Designing a minibinder against an Abi family protein

The surface this binder covers is a mostly helical stretch of an Abi family protein from Corynebacterium argentoratense, lined with nonpolar side chains and bordered by charged ones. The binder has 63 residues, in two helices joined by a loop. Every structure and every effect on binding described here is computed, not measured.

Target sequence, possibly one domain of the protein: MKRASSLEEQLSNLVQRGMVVDEPSDRRWLNNVSYYRLSGYWYGYRVLPPDTDPKNPQRLDSFVSGTSFSDVVALYEFDRKLRTLVHDALERIEVALRARVGELLLSKGKDTILKIH

Starting binder: DYAETVISILKQLRKDIKKLYYESYYPRRRFADDDDDDEVDPFLNFILKFLDLLIEIFKSLLN

Modelled complex:
């Protein structure tokens, strides 16, 4: 009961904390990605008081003025797309490097095994 | 040969990340603080510099 809240309760909570929720798609994003996953992306938009103790920084529940749900979605999508770009490039680099290692082993005529991930 | 391939992949990745940042993320972060167009976001700058370092390493292997 305390852990689960409806989509409408979650949206109302965000609006009460100062988030702008003004796109029909915002509801779909919250439903499809989940409140808890998106909370990692909106955490940085929570107000940090100017004299916060560096050893125990505490952000308030309210959001910095002008924070919108679409800002949070944009950050989420940017992170996801960035991870995809990096992953694709790393796979292609791995293939190229494995081919080079294979060539070196053949040219040396050795039974040396190199592990490349 | 392989070094040229890796360099090409890294250059394309650098270009794609820069494009993604400026098309998808930059408008939402930088419009509120639009007095410094030449300064690169620290996160983006780190990634681009890391990619440039990797490119230079593989270039040295060609020579």
């Amino acid at each position: 009961m305390k852990r689960a809240s409806s989509l409408e309760e979650q949206l109302s909570n965000l609006v009460q904390r100062g988030m702008v929720v003004d796109e029909p798609s915002d509801r779909r994003w919250l439903n499809n990605v989940s409140y808890y996953r998106l909370s990692g992306y909106w955490y940085g938009y929570r107000v940090l008081p100017p004299d916060t103790d560096p050893k125990n920084p505490q952000r308030l529940d309210s959001f910095v003025s002008g924070t919108s749900f679409s800002d949070v979605v944009a950050l989420y999508e940017f992170d996801r797309k960035l991870r995809t770009l990096v992953h694709d490039a790393l796979e292609r680099i791995e293939v190229a490097l494995r081919a080079r290692v294979g060539e070196l082993l053949l040219s040396k005529g050795k039974d040396t095994i190199l592990k490349i991930h | 040969d392989y070094a040229e391939t890796v360099i090409s992949i890294l250059k394309q990745l650098r270009k794609d990340i820069k494009k993604l940042y400026y098309e998808s993320y930059y408008p939402r972060r930088r419009f509120a603080d639009d007095d410094d167009d030449d300064e690169v976001d620290p996160f983006l700058n780190f990634i681009l510099k890391f990619l440039d370092l990797l490119i230079e390493i593989f270039k040295s292997l060609l020579n």

The binder's first helix runs along the target from Arg100 and Leu97, past Ile93, Ala89, Leu85, Leu82 and Phe78, to Asp71. Each trial makes substitutions in the incumbent, the best binder so far, and is compared with it.

Q: What does Tyr2Leu/Ile17Phe/Leu20Phe/Arg28Lys, spread along the first helix, do?

A: The modelled interaction gets much weaker, and the variant cannot be placed reliably. In the incumbent, Ile17 meets the target's Leu82, while Leu20 nestles among its Phe78, Lys81, Leu82 and Leu85. Neighbouring rings may crowd that patch, but the changes at positions 2 and 28 could also be responsible.

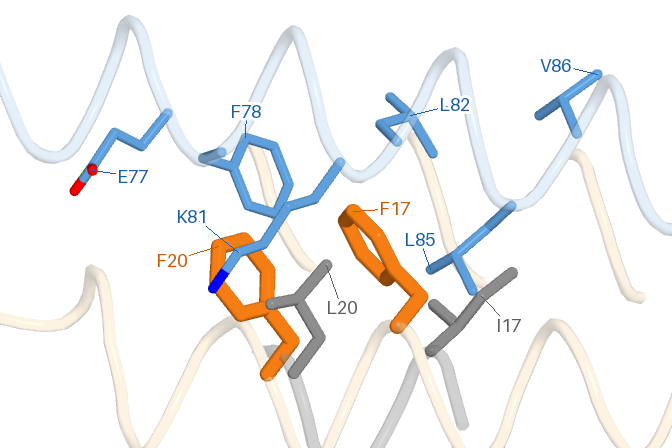
Leu20Phe and Ile17Phe near the target's Phe78, Leu82 and Leu85, with old side chains gray, new ones orange and target residues blue. Here and below, any dashes link polar atoms that lie close in one sampled model; the text counts only contacts that most of the models share.

Q: How does Ile9Phe/Ile17Leu/Arg28Glu fare?

A: It greatly weakens the modelled interaction and leaves the binder's position uncertain. Ile9 had rested against the target's Ala89, Arg92 and Ile93, where a ring may fit poorly. Arg28 had formed a salt bridge with the target's Asp71, which glutamate would be expected to repel. These effects cannot be separated from that of Leu17.

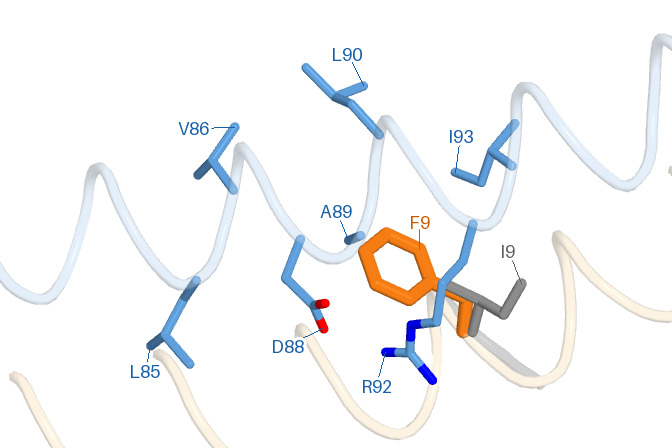
Ile9Phe, overlaid on the incumbent's pose, near the target's Ala89, Arg92 and Ile93.

Q: What follows from Leu20Met/Ser24Asn/Tyr25Asp/Arg28Ala, toward the end of the first helix?

A: The modelled interaction gets weaker, with no dependable placement. Aspartate puts a charge where Tyr25 covered the target's nonpolar Leu75 and Phe78, and alanine cannot pair with its Asp71. Either could hurt, as could changing Leu20.

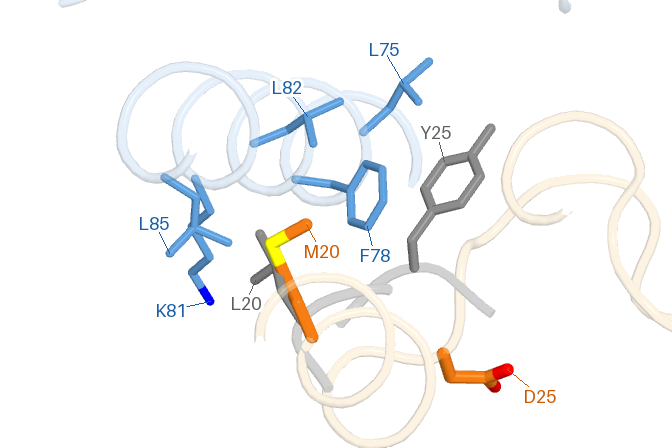
Leu20Met and Tyr25Asp beside the target's Leu75, Phe78, Leu82 and Leu85.

Q: What about Tyr2Asn/Val6Asn/Arg28Glu?

A: A much weaker modelled interaction results, again without a trustworthy arrangement. Tyr2 had lain against the target's Leu97 and Arg100, and Val6 against its Ile93. Polar asparagines probably cover that surface poorly, and the charge reversal at position 28 may add to the loss.

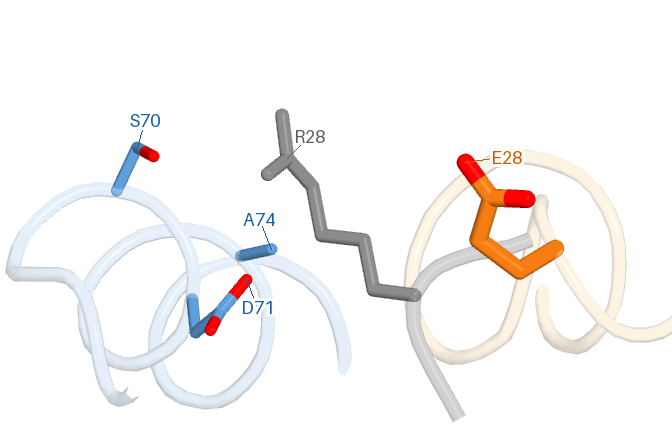
Arg28Glu, overlaid on the incumbent's pose, near the target's Ser70, Asp71 and Ala74.

Q: What does Gln12Arg, in the first helix, do on its own?

A: The modelled interaction stays about the same. Neither side chain keeps in touch with the target, so the new charge has no evident partner. Elsewhere, the binder's Phe58 leaves the target's Leu97 at no apparent cost. The starting design remains the incumbent.

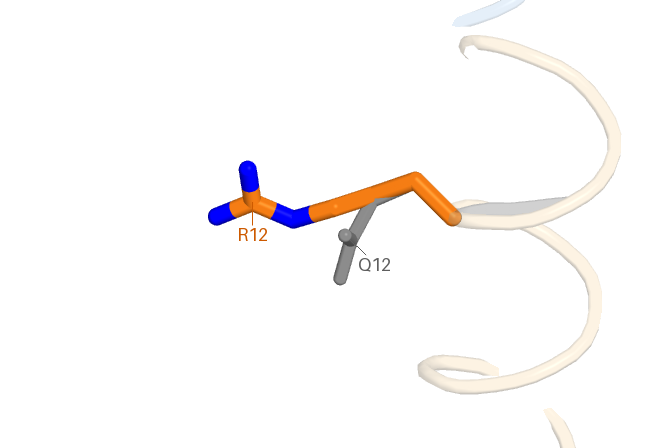
Gln12Arg, with the old binder overlaid on the new pose and no target residue near enough to draw.

Q: How does Tyr2Trp/Val6Ile/Asp36Val compare?

A: The modelled interaction gets stronger, and this becomes the incumbent. Trp2 keeps tyrosine's contacts with the target's Leu97 and Arg100, using a broader ring. Ile6 holds on to the target's Ile93 and also reaches its Ala96 and Leu97, while the binder's Phe58 loses Leu97. Position 36, in the second helix, has no lasting contact before or after. Fuller nonpolar coverage plausibly helps, though no substitution is tested alone.

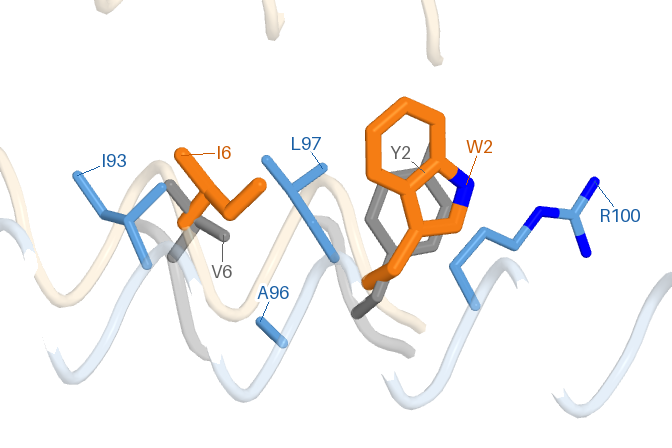
Tyr2Trp and Val6Ile beside the target's Ile93, Ala96, Leu97 and Arg100.

Q: What happens with Arg30Ser, in the loop?

A: There is little change in the modelled interaction. Arg30 leans on the target's Tyr45 and the short serine does not, which suggests that this contact contributes little. The incumbent keeps arginine.

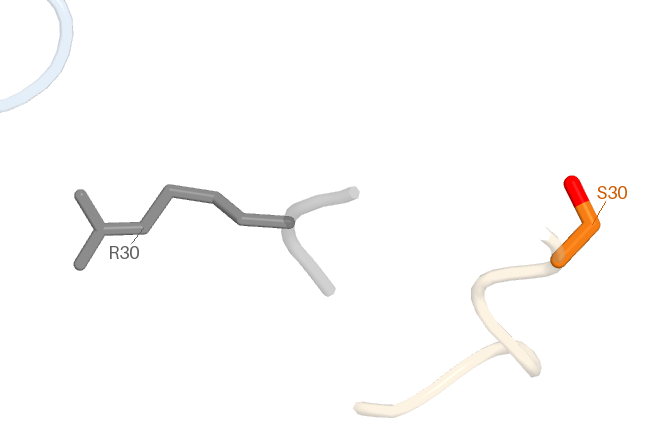
Arg30Ser, with the old binder overlaid on the new pose and no target residue near enough to draw.

Q: What comes of Tyr25Phe, which removes a hydroxyl group?

A: It strengthens the modelled interaction and is carried forward. Phe25 retains contact with the target's Leu75 and Phe78 and adds its Ala74. All are nonpolar, so a ring without the hydroxyl may settle against them more easily in this design.

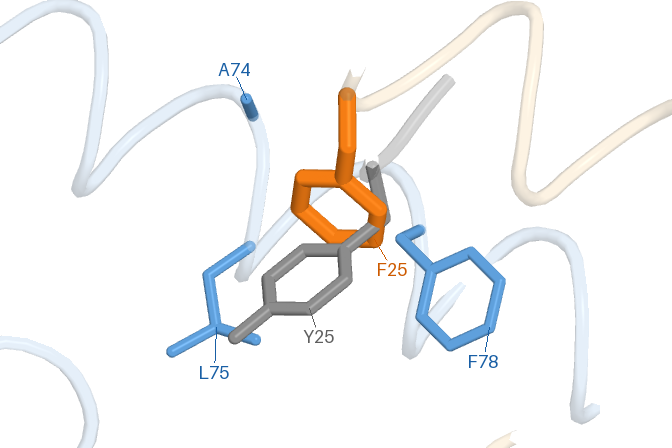
Tyr25Phe beside the target's Ala74, Leu75 and Phe78.

Q: What is the effect of Ile6Leu/Leu13Ile/Ile17Trp/Ser24Leu?

A: The modelled interaction gets far weaker, and no reliable complex emerges. Ile6 had met the target's Ile93, Ala96 and Leu97, Leu13 its Leu85 and Ala89, Ile17 its Leu82, and Ser24 its Phe78. Every replacement is nonpolar, so shape may be the problem, whether through shifted branching or added bulk.

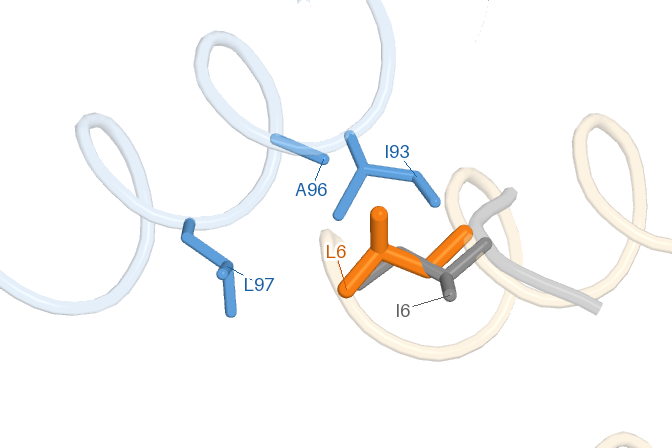
Ile6Leu, overlaid on the incumbent's pose, near the target's Ile93, Ala96 and Leu97.

Q: And Ile6Glu/Leu13Trp/Leu20Ala?

A: This makes the modelled interaction much weaker and the placement doubtful. Glu6 brings charge to the target's nonpolar Ile93 and Leu97, Trp13 adds bulk by its Leu85 and Ala89, and Ala20 gives up most of the side chain that covered its Phe78 and Leu82. Any of these could contribute.

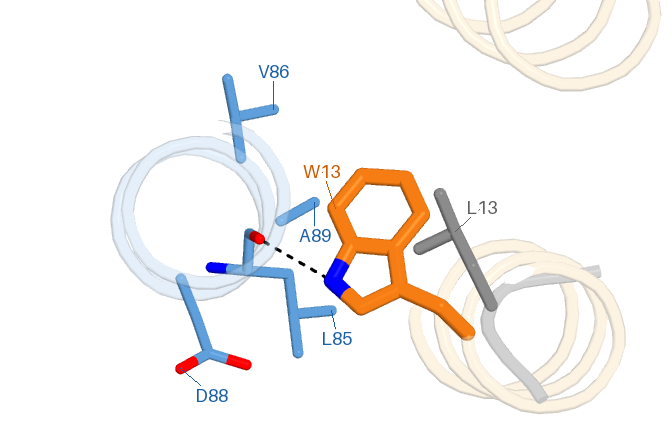
Leu13Trp near the target's Leu85, Val86, Asp88 and Ala89.

Q: Where does Leu13Phe/Asp16Asn/Ser24Ala lead?

A: To a much weaker modelled interaction. Yet Phe13 keeps the target's Leu85 and Ala89 and adds its Val86, Asn16 still meets Leu85, and Ala24 still meets Phe78. The binder's Leu10 does lose the target's Ile93, perhaps because the ring nudges the helix, but the contacts do not explain so large a drop.

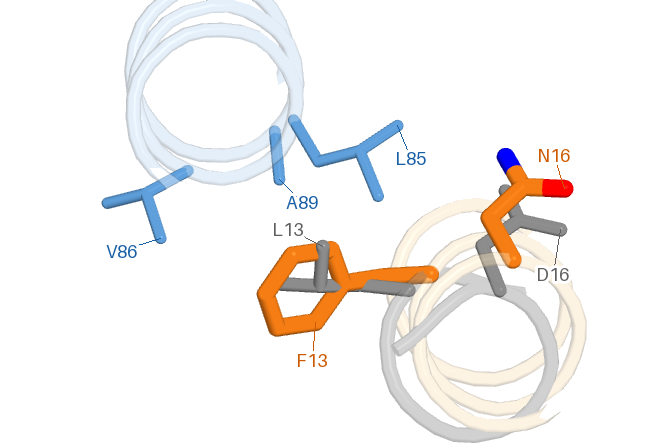
Leu13Phe and Asp16Asn beside the target's Leu85, Val86 and Ala89.

Q: What does Arg30Ser do now that the incumbent carries Phe25?

A: Once more the modelled interaction is essentially unchanged. Here neither arginine nor serine engages the target consistently, so there is little to lose. Arg30 stays.

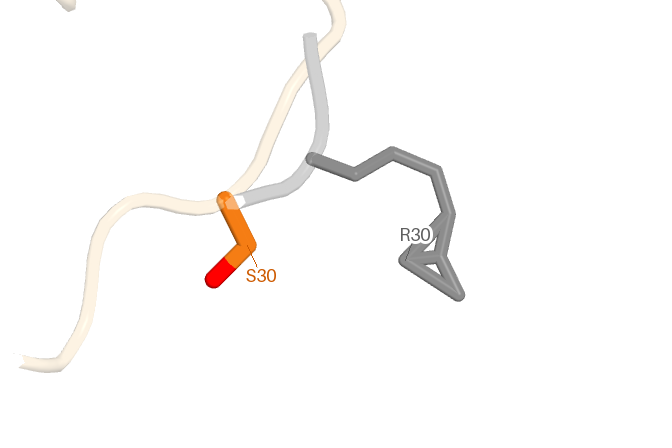
Arg30Ser, with the old binder overlaid on the new pose and no target residue within drawing range.

Q: How does Ile17Leu fare alone?

A: The modelled interaction gets weaker. Ile17 sits against the target's Leu82, whereas leucine only grazes Leu82 and Leu85. The two side chains are isomers, so isoleucine's branch close to the backbone probably gives the better fit.

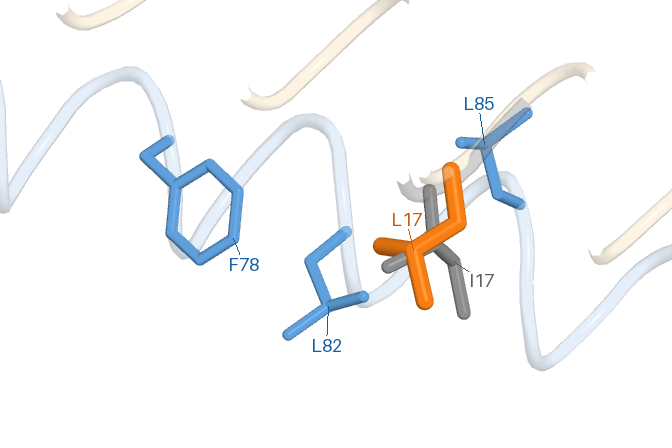
Ile17Leu beside the target's Phe78, Leu82 and Leu85.

Q: What does Leu13Lys/Leu20Asp/Tyr21Asp/Ser24Leu do?

A: The modelled interaction weakens sharply, and the binder finds no convincing position. Leu13, Leu20 and Tyr21 had together covered the target's nonpolar strip from Phe78 to Ala89. Burying charges there would mean stripping away their water, a likely cost, although Leu24 may also play a part.

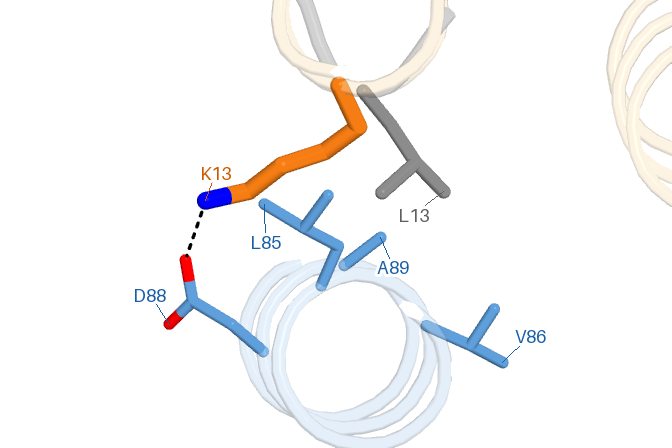
Leu13Lys near the target's Leu85, Val86, Asp88 and Ala89.

Q: What about Phe25Tyr/Pro42Lys/Phe46Asp/Ile47Leu, mostly in the second helix?

A: The modelled interaction gets stronger, giving a new incumbent. The restored Tyr25 keeps the target's Phe78 but loses its Ala74 and Leu75. Positions 42 and 46 stay off the target, and Leu47 just brushes its Leu82. Elsewhere, the binder's Leu13 gains the target's Val86 and Arg28 regains Asp71 and Ala74, while the binder's Ser24 and Phe43 lose Phe78.

Since phenylalanine did better when position 25 changed alone, the gain may come from the second helix. Removing a proline or an outlying nonpolar ring could alter how that helix sits, but no single substitution can be credited.

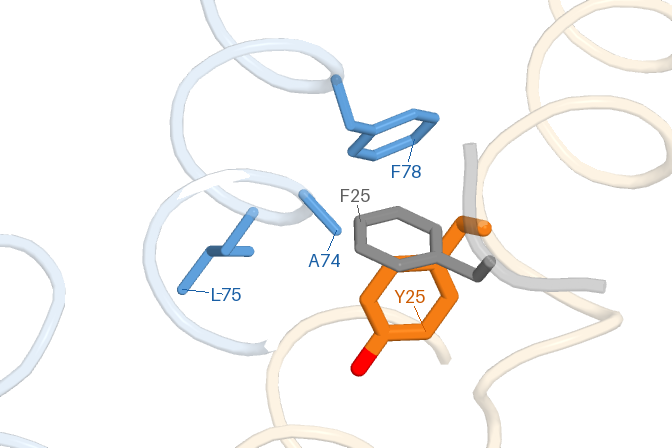
Phe25Tyr beside the target's Ala74, Leu75 and Phe78.

Q: What follows from Asp35Glu, in the second helix?

A: The modelled interaction holds roughly level. Both acids form a salt bridge with the target's Arg59, so either length seems to serve. The binder's Val36 loses the target's Leu75, and Val40 its Phe78, without a clear penalty. Asp35 is kept.

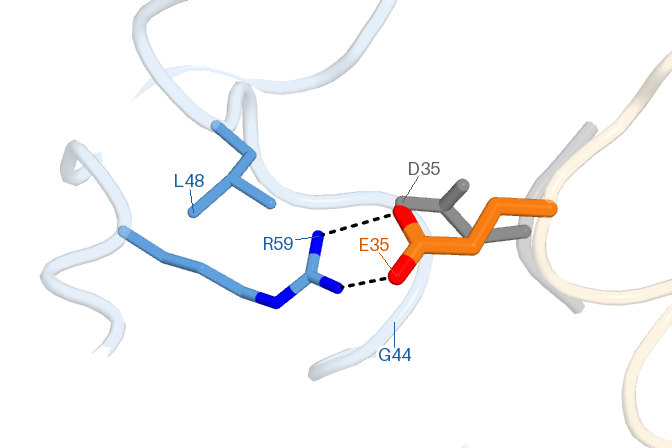
Asp35Glu near the target's Gly44, Leu48 and Arg59.

Q: How does Ser24Glu, in the first helix, compare?

A: The modelled interaction is about as strong as before. Serine only skims the target's Lys81, while glutamate forms a salt bridge with it. Such a pair may gain little over staying separately hydrated. The incumbent stands.

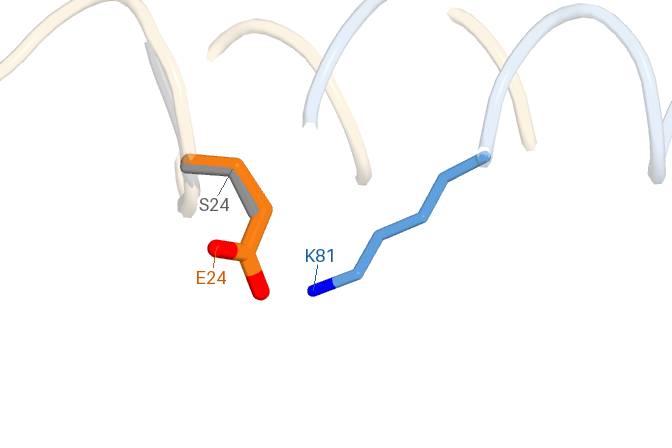
Ser24Glu beside the target's Lys81.

The best design overall is the starting binder with Tyr2Trp/Val6Ile/Asp36Val/Pro42Lys/Phe46Asp/Ile47Leu, position 25 having returned to tyrosine. Its modelled interaction is much stronger than at the start, and its interface is predicted with confidence.

Final binder: DWAETIISILKQLRKDIKKLYYESYYPRRRFADDDVDDEVDKFLNDLLKFLDLLIEIFKSLLN

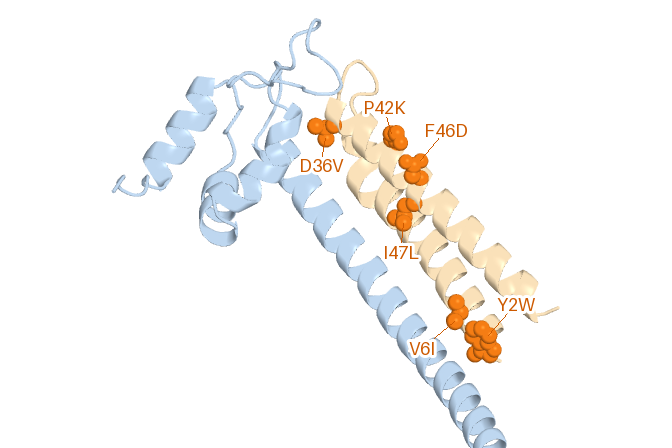
The whole final complex, with the target pale blue, the binder pale orange and side chains that differ from the start as orange spheres.

The predictions favor a continuous nonpolar face on the binder's first helix. Trp2 and Ile6 cover the target from Ile93 to Arg100, while Ile9, Leu10, Leu13, Ile17 and Leu20 follow its surface back to Phe78. Position 17 prefers isoleucine to leucine. Rings at binder positions 21 and 25 meet the target's Phe78, with phenylalanine favored at 25 in the one direct comparison. From the second helix, Val40 and Leu44 also meet Phe78, Phe43 meets Leu82, and Val36 now reaches the target's Gly44, Tyr45 and Leu75.

At the rim, the final model pairs the binder's Arg28 and Arg30 with the target's Asp71, with hydrogen bonds to its Ser70 and Gly66 backbone respectively, and an acid at binder position 35 with its Arg59. Arg28 was never changed alone, Arg30 was dispensable in earlier incumbents, and an added salt bridge to the target's Lys81 brought no clear gain.

The predictions argue against charges or small polar residues in place of the nonpolar face, and against bulky rings at binder positions 9, 13, 17 and 20, although that evidence comes from combined substitutions. What they favor is aliphatic side chains of the right shape in the middle, with aromatic rings toward the ends.